Substitutions in a minibinder against GreA

The target is the bacterial transcription elongation factor GreA.

Target sequence: MEKIPMTPDGLARLEAELKSLKSVDRPAVIRAISEARDHGDLSENAEYHAARERQSFIEGRIKELEDVTSRAEVIDISKLSGDTVRFGATVSVLDEDSEEQTTYQIVGAHEADLKAGRISVASPIGKALIGKKVGDSIEVKAPGGSKFYEVTMVRFG

Starting binder sequence: NEEDEPAASEEEIEELKKVLRRILKGELLPPVGELNEDNMRKIAEILKSEGIDLSKFSLRQLFNAAEEVFYLFFTKEEIRDLAKFIVKNR

Backbone model:
Amino acid sequence: MEKIPMTPDGLARLEAELKSLKSVDRPAVIRAISEARDHGDLSENAEYHAARERQSFIEGRIKELEDVTSRAEVIDISKLSGDTVRFGATVSVLDEDSEEQTTYQIVGAHEADLKAGRISVASPIGKALIGKKVGDSIEVKAPGGSKFYEVTMVRFG
Amino acid sequence: NEEDEPAASEEEIEELKKVLRRILKGELLPPVGELNEDNMRKIAEILKSEGIDLSKFSLRQLFNAAEEVFYLFFTKEEIRDLAKFIVKNR
């Protein structure tokens, strides 16, 4: 069984989601299905089918989270330090063409969240950043040619 | 035969990319960390709900548009799988 790298915070977030799915979402959808059946045949078929679709999503997500959390290999990033990008690092990059600066934290694939600034270590930009230091350039292959970014900050914690 | 192939206009391609950028930024659904089948289905549903007529795009057009938006964060293989999924389920 292959282990999945994960931050402590990432595992905690997935475990909280799993708990909520089991304690809130699953009971609620079971009740919604029962109520849809009690309302009659024709008008309740759409309501029943919508509730069953939501149930399928909830059960599928629960199964996925149970698998991922059981396979998690937690890396305590609070004990990391240094000047080189690796798993758990917070990194700022400067797009050398647009001069736009963006900050990412490099995390496991299952805890990635671009809105929160978390990128997968397995992503193209995540892979390109591993091993780099402030001042280094990275190249990412884009459809119209290579794009270059400069590492402007590396920190842990 | 040429009349039978999807041939989305440049304007339609740009609208597709705009919606894909909103998906990437987490504006239209919770952020996704990978392009598994469930997430690909959600993406396809969001594209339709945002008014994108997926029937107008060839597989190549879908792949190229998605690659231009997603290349930093998803691999080429993941992006290709998304494009194929959209064609199969549109």
């Amino acid at each position: 069984m292959e282990k999945i790298p994960m931050t402590p915070d990432g595992l905690a977030r997935l475990e909280a989601e799993l708990k909520s799915l089991k304690s809130v979402d699953r009971p609620a959808v079971i009740r919604a299905i029962s109520e849809a059946r009690d309302h009659g045949d024709l008008s309740e078929n759409a309501e029943y089918h919508a509730a069953r679709e939501r149930q399928s999503f909830i059960e599928g997500r629960i199964k996925e989270l149970e698998d991922v959390t059981s396979r998690a290999e937690v890396i305590d990033i609070s004990k990391l330090s240094g000047d080189t990008v690796r798993f758990g690092a917070t990194v700022s990059v400067l797009d050398e063409d647009s001069e736009e600066q963006t900050t990412y934290q490099i995390v496991g694939a299952h805890e990635a969240d671009l809105k929160a600034g978390r990128i997968s270590v397995a992503s193209p930009i995540g892979k390109a950043l591993i091993g780099k230091k402030v001042g280094d350039s990275i190249e990412v292959k884009a459809p119209g040619g290579s794009k270059f970014y400069e590492v402007t900050m590396v920190r842990f914690g | 035969n040429e009349e039978d192939e999807p041939a989305a206009s440049e304007e339609e391609i740009e609208e597709l990319k705009k919606v894909l950028r909103r998906i990437l930024k987490g504006e239209l659904l919770p952020p996704v960390g990978e392009l598994n089948e469930d997430n690909m289905r959600k993406i396809a549903e969001i594209l339709k709900s945002e008014g994108i007529d997926l029937s107008k795009f060839s597989l190549r057009q879908l792949f190229n548009a998605a690659e231009e938006v997603f290349y930093l964060f998803f691999t080429k293989e993941e992006i290709r799988d998304l494009a194929k999924f959209i064609v199969k389920n549109r």

Nothing here is measured; structures and binding outcomes alike are computational predictions.

Trial 1. Should we expect K25E with Y71R to leave the starting design's binding intact, or change it?

Result: The prediction changes greatly, for the worse. Binder Y71, in helix 3, rests against target V140, A142 and P143, while binder K25, in helix 1, only grazes target K115. The variant cannot be placed reliably. Arginine may suit that nonpolar patch poorly, but neither substitution is tested alone.

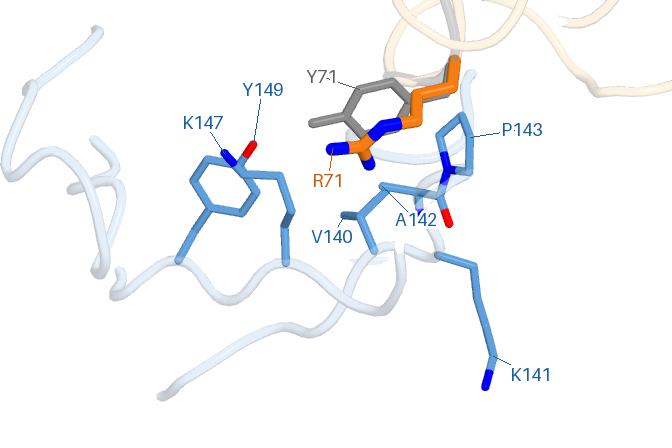
Y71R laid onto the earlier pose near target V140, A142 and P143, with the old side chain gray, the new one orange and target residues blue. These views use one predicted model apiece and draw its polar contacts as dashes; a bond that most other predictions lack is treated as absent in the text.

Trial 2. In what direction, if any, would L72I with F73I move binding?

Result: Downward, by prediction. In helix 3, binder L72 shares a backbone hydrogen bond with target I125 and contacts I125, V140 and Y149. Binder F73 nestles among target Y104, L114, I119 and I125. No dependable pose emerges for the variant. Isoleucine is hydrophobic too, so shape probably matters here.

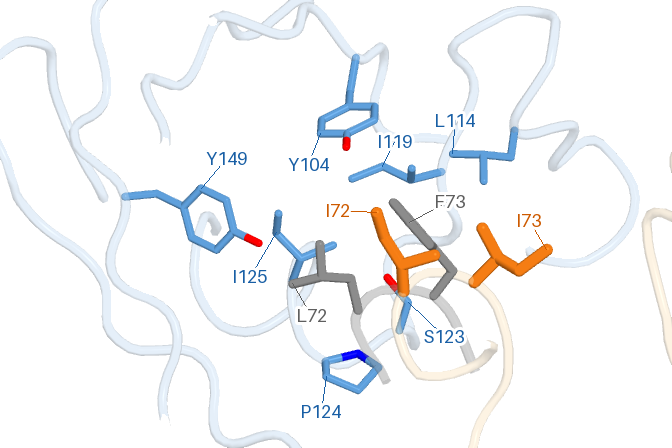
L72I and F73I among target Y104, L114, I119, I125 and Y149.

Trial 3. How does F73P affect the binder's recognition of the target?

Result: Predicted recognition suffers badly, and the binder's placement becomes uncertain. Proline removes the aromatic ring from the target's hydrophobic cluster and, lacking a backbone NH, may also distort the end of helix 3.

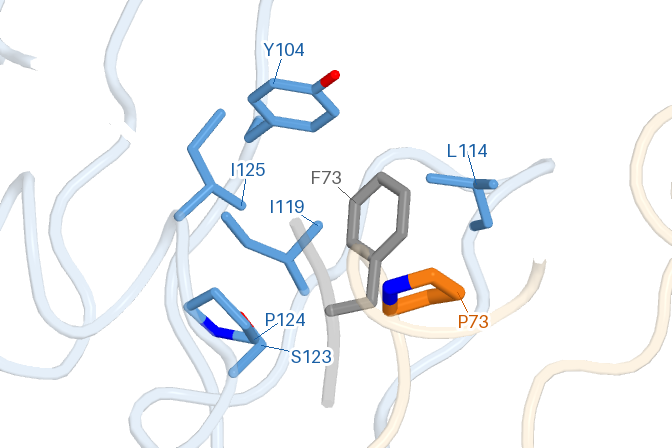
F73P beside target Y104, L114, I119 and I125.

Trial 4. Plainly put, does P31V with F73L help or harm binding?

Result: It harms predicted binding. Binder P31 lies in a loop against target D113, and without a trustworthy pose the new contacts are unknown. Leucine may fill the space of binder F73 incompletely, though the loop substitution could share the blame.

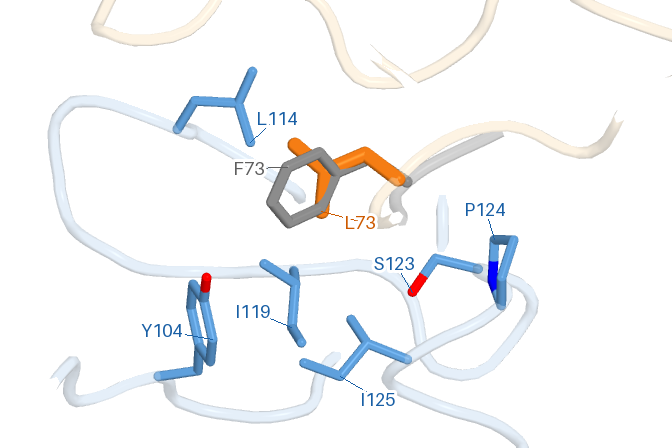
F73L beside target Y104, L114, I119 and I125.

Trial 5. After P31G, does binding go down?

Result: No, predicted binding rises sharply, and this variant becomes the running best. Where proline leans on target D113, glycine only brushes A112 and D113, and binder F74 gains contact with target L114. A more flexible loop may let the neighbouring interface settle more closely.

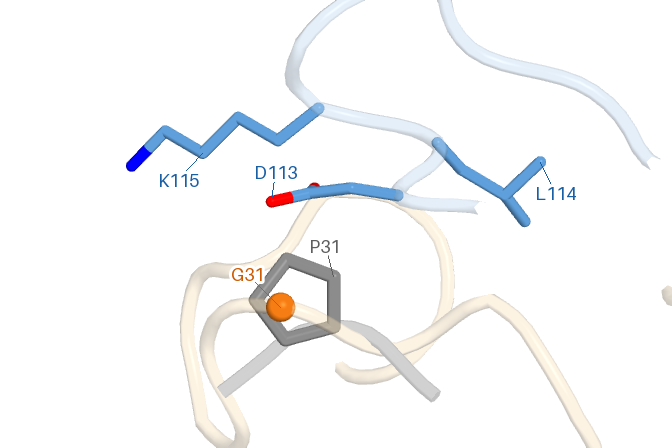
P31G near target D113, L114 and K115.

Trial 6. Should we expect K42I with E45I to leave the running best's binding intact, or change it?

Result: The prediction changes for the worse. In helix 2, binder K42 lies against target F57, and binder E45 sits near the similarly charged target E53. Neither isoleucine keeps a consistent contact. Losing the packing may outweigh any relief from repulsion.

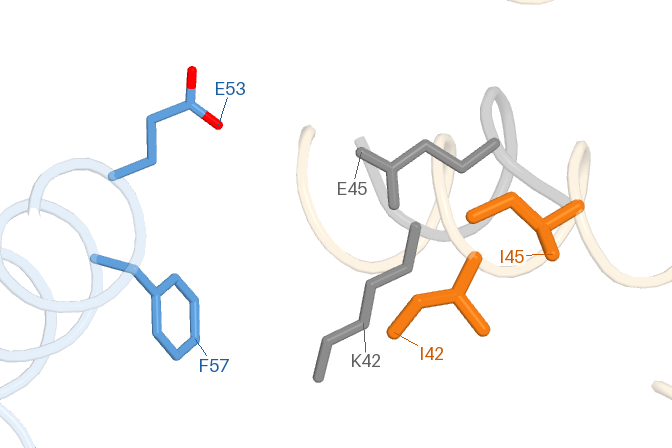
K42I and E45I near target E53 and F57.

Trial 7. Which way, if any, would R41F move binding?

Result: Neither way; predicted binding stays about level, and the substitution is not kept. Binder R41, in helix 2, has no stable partner on the target, whereas phenylalanine meets target E53 and F57. Binder E34 gains a salt bridge to target R61, but binder D38 and K42 lose target F57. The gains and losses may cancel.

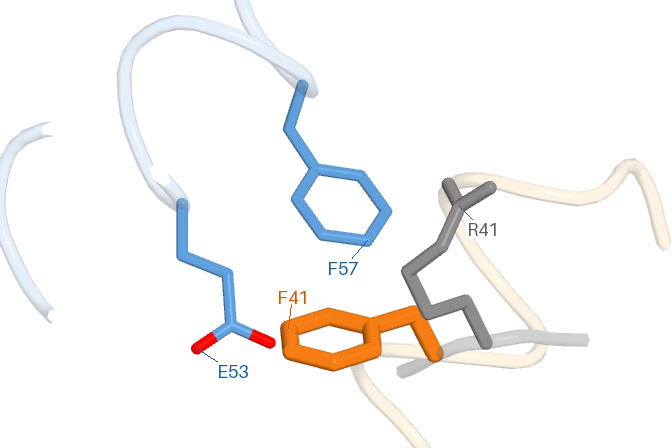
R41F beside target E53 and F57.

Trial 8. What does V32L with G33K do to recognition?

Result: Modelled recognition suffers greatly, with no reliable pose. In the running best, binder V32 makes a backbone hydrogen bond with target L114, and its loop neighbour G33 skims target A109, A112, D113 and L114. Lysine may crowd that space or strain the loop, although this trial cannot separate the two substitutions.

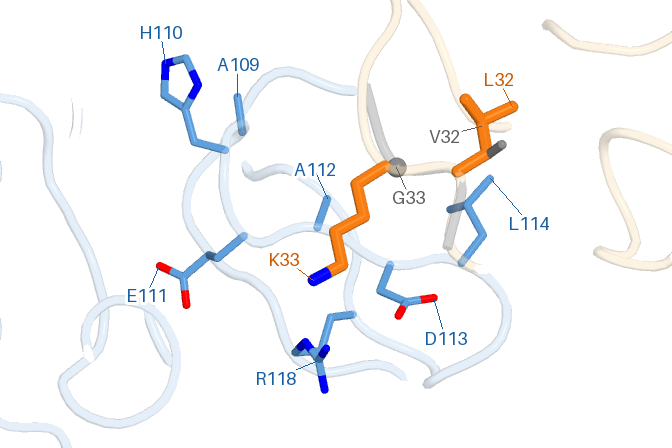
V32L and G33K laid onto the earlier pose near target A109, A112, D113 and L114.

Trial 9. Does K42L with F74I help or harm?

Result: It harms computed binding. Leucine at binder position 42 keeps the contact with target F57. At loop position 74, however, phenylalanine's packing against target L114 gives way to a glancing touch on P124. That loss plausibly contributes, even though binder E34 no longer sits near the like charge of target E64.

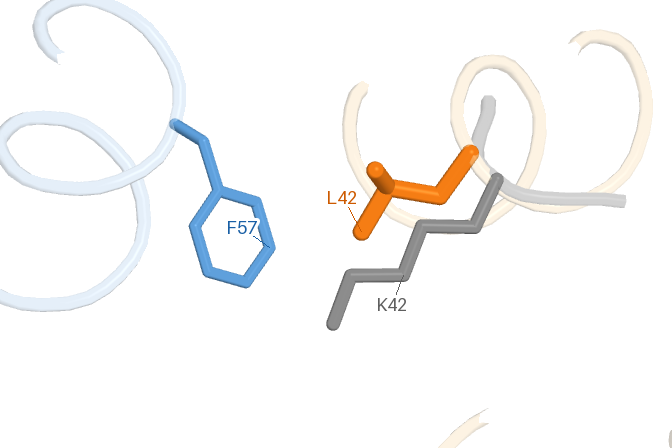
K42L beside target F57.

Trial 10. Does binding fall after G33Y?

Result: Yes, predicted binding falls steeply, and the binder finds no convincing placement. This time the loss belongs to position 33 alone. Glycine's small size and backbone freedom probably suit the close approach to target A109, A112, D113 and L114.

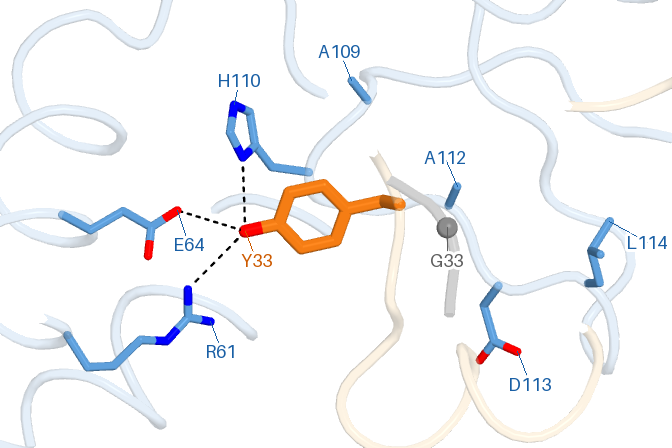
G33Y near target A109, H110, A112, D113 and L114.

Trial 11. Should D38Y with R41F leave binding intact, or change it?

Result: The prediction changes greatly, for the better, and both substitutions join the running best. Binder D38 contacts only target F57, while tyrosine also reaches I58 and R61. Binder F41 covers target E53, R54 and F57, and binder E37 and F85 gain contact with that same F57 as binder K42 loses it. The rings probably bury more of this target helix. Since R41F alone changes little, D38Y appears decisive, either by itself or in partnership.

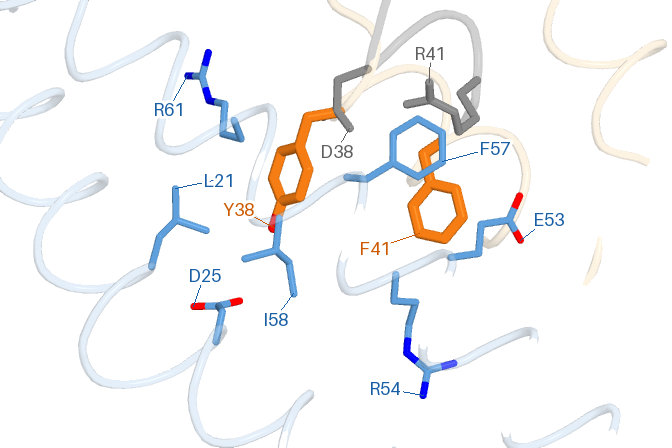
D38Y and R41F near target E53, R54, F57, I58 and R61.

Trial 12. In what direction, if any, would E67L move binding?

Result: In none; predicted binding roughly stays put, and so does the running best. Glutamate and leucine at this helix 3 position both rest on target P143, suggesting that either side chain supplies enough carbon surface for the proline ring.

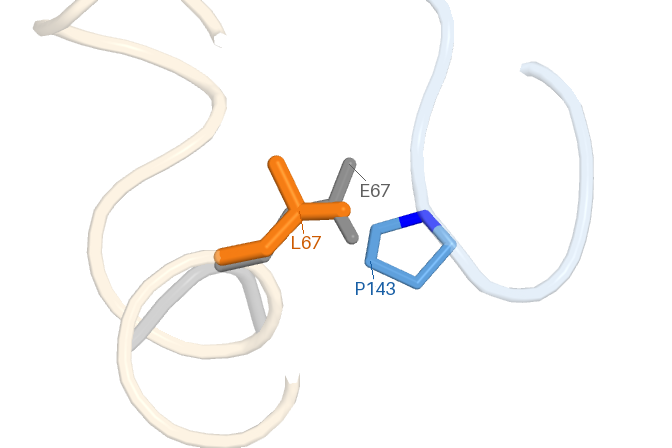
E67L beside target P143.

Trial 13. How does L24K affect recognition of the target?

Result: Predicted recognition looks essentially the same, and the substitution is not carried forward. Binder L24, in helix 1, sits against target L114, whereas lysine only grazes L114 and K115. That leucine contact seems to contribute little.

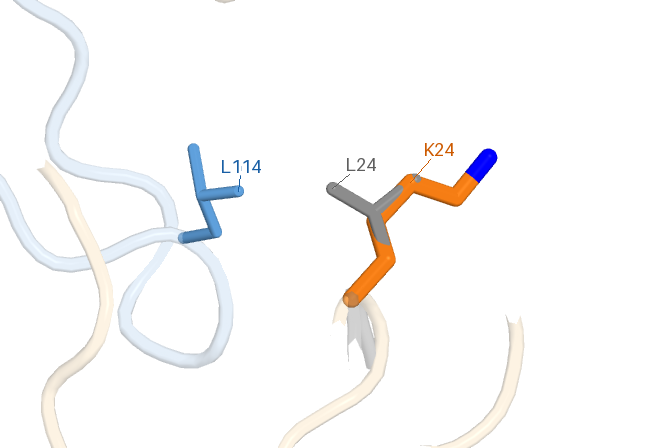
L24K near target L114.

Trial 14. Plainly put, does V32L with E67L help or harm?

Result: It helps predicted binding, and both enter the running best. Binder position 32 keeps its backbone hydrogen bond with target L114, position 67 stays on target P143, and binder L24 loses target L114. These contacts do not explain the gain. E67L alone is about neutral, which points to V32L or the combination, and makes G33K the likelier cause of the loss in trial 8.

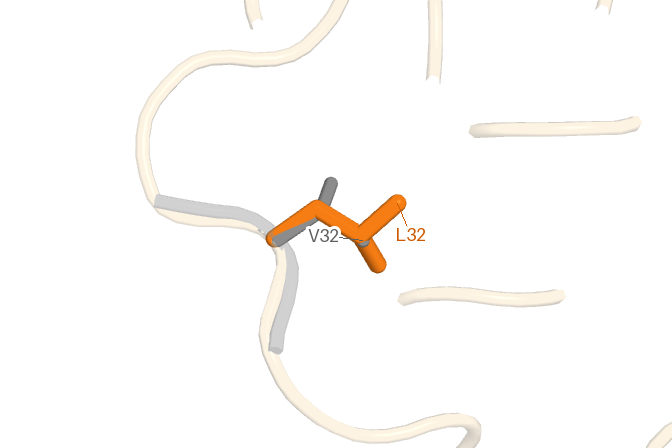
V32L in the binder, with no target residue close enough to be drawn.

Trial 15. After L32W with G33Y, does binding go down?

Result: Yes, predicted binding drops, and neither is kept. Tryptophan only brushes target A112 and D113, and the backbone hydrogen bond to target L114 disappears. Tyrosine lies against target E111, A112 and D113, and binder L24 regains target L114. The bulky pair may shift the loop, at a cost the added contacts do not repay.

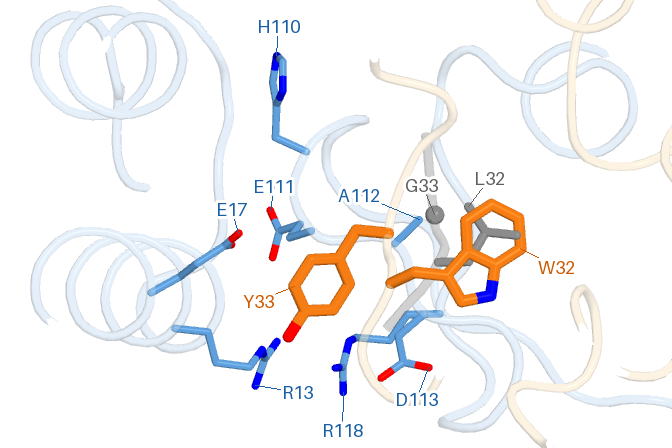
L32W and G33Y near target E111, A112 and D113.

The best design overall comes from trial 14. It carries P31G, V32L, D38Y, R41F and E67L, has a confidently modelled interface, and is predicted to bind far better than the start.

Final binder sequence: NEEDEPAASEEEIEELKKVLRRILKGELLPGLGELNEYNMFKIAEILKSEGIDLSKFSLRQLFNAALEVFYLFFTKEEIRDLAKFIVKNR

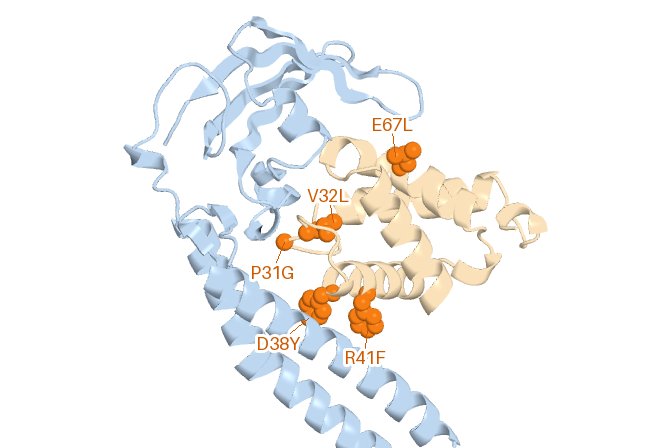
The whole final complex, with the target pale blue, the binder pale orange and side chains that differ from the start as orange spheres.

What, then, does GreA want from a binder? The predictions favor a closely fitted hydrophobic patch around the end of helix 3: binder Y71 on target V140, A142 and P143, binder L72 hydrogen bonded to the backbone of target I125, binder F73 among target Y104, L114, I119 and I125, and binder F74 on target L114. Every variant that alters these four fares worse, although only F73P is tested alone.

They also favor aromatic rings at binder positions 38 and 41, against the target helix around F57. In the binder's loop, they favor glycine at 31 and 33, with leucine at 32 keeping the backbone bond to target L114. Binder positions 24 and 67 appear more tolerant. By these predictions, the things to avoid are replacing the ring at 73, putting a large side chain at 33, and assuming that any added hydrophobic residue will help wherever it sits.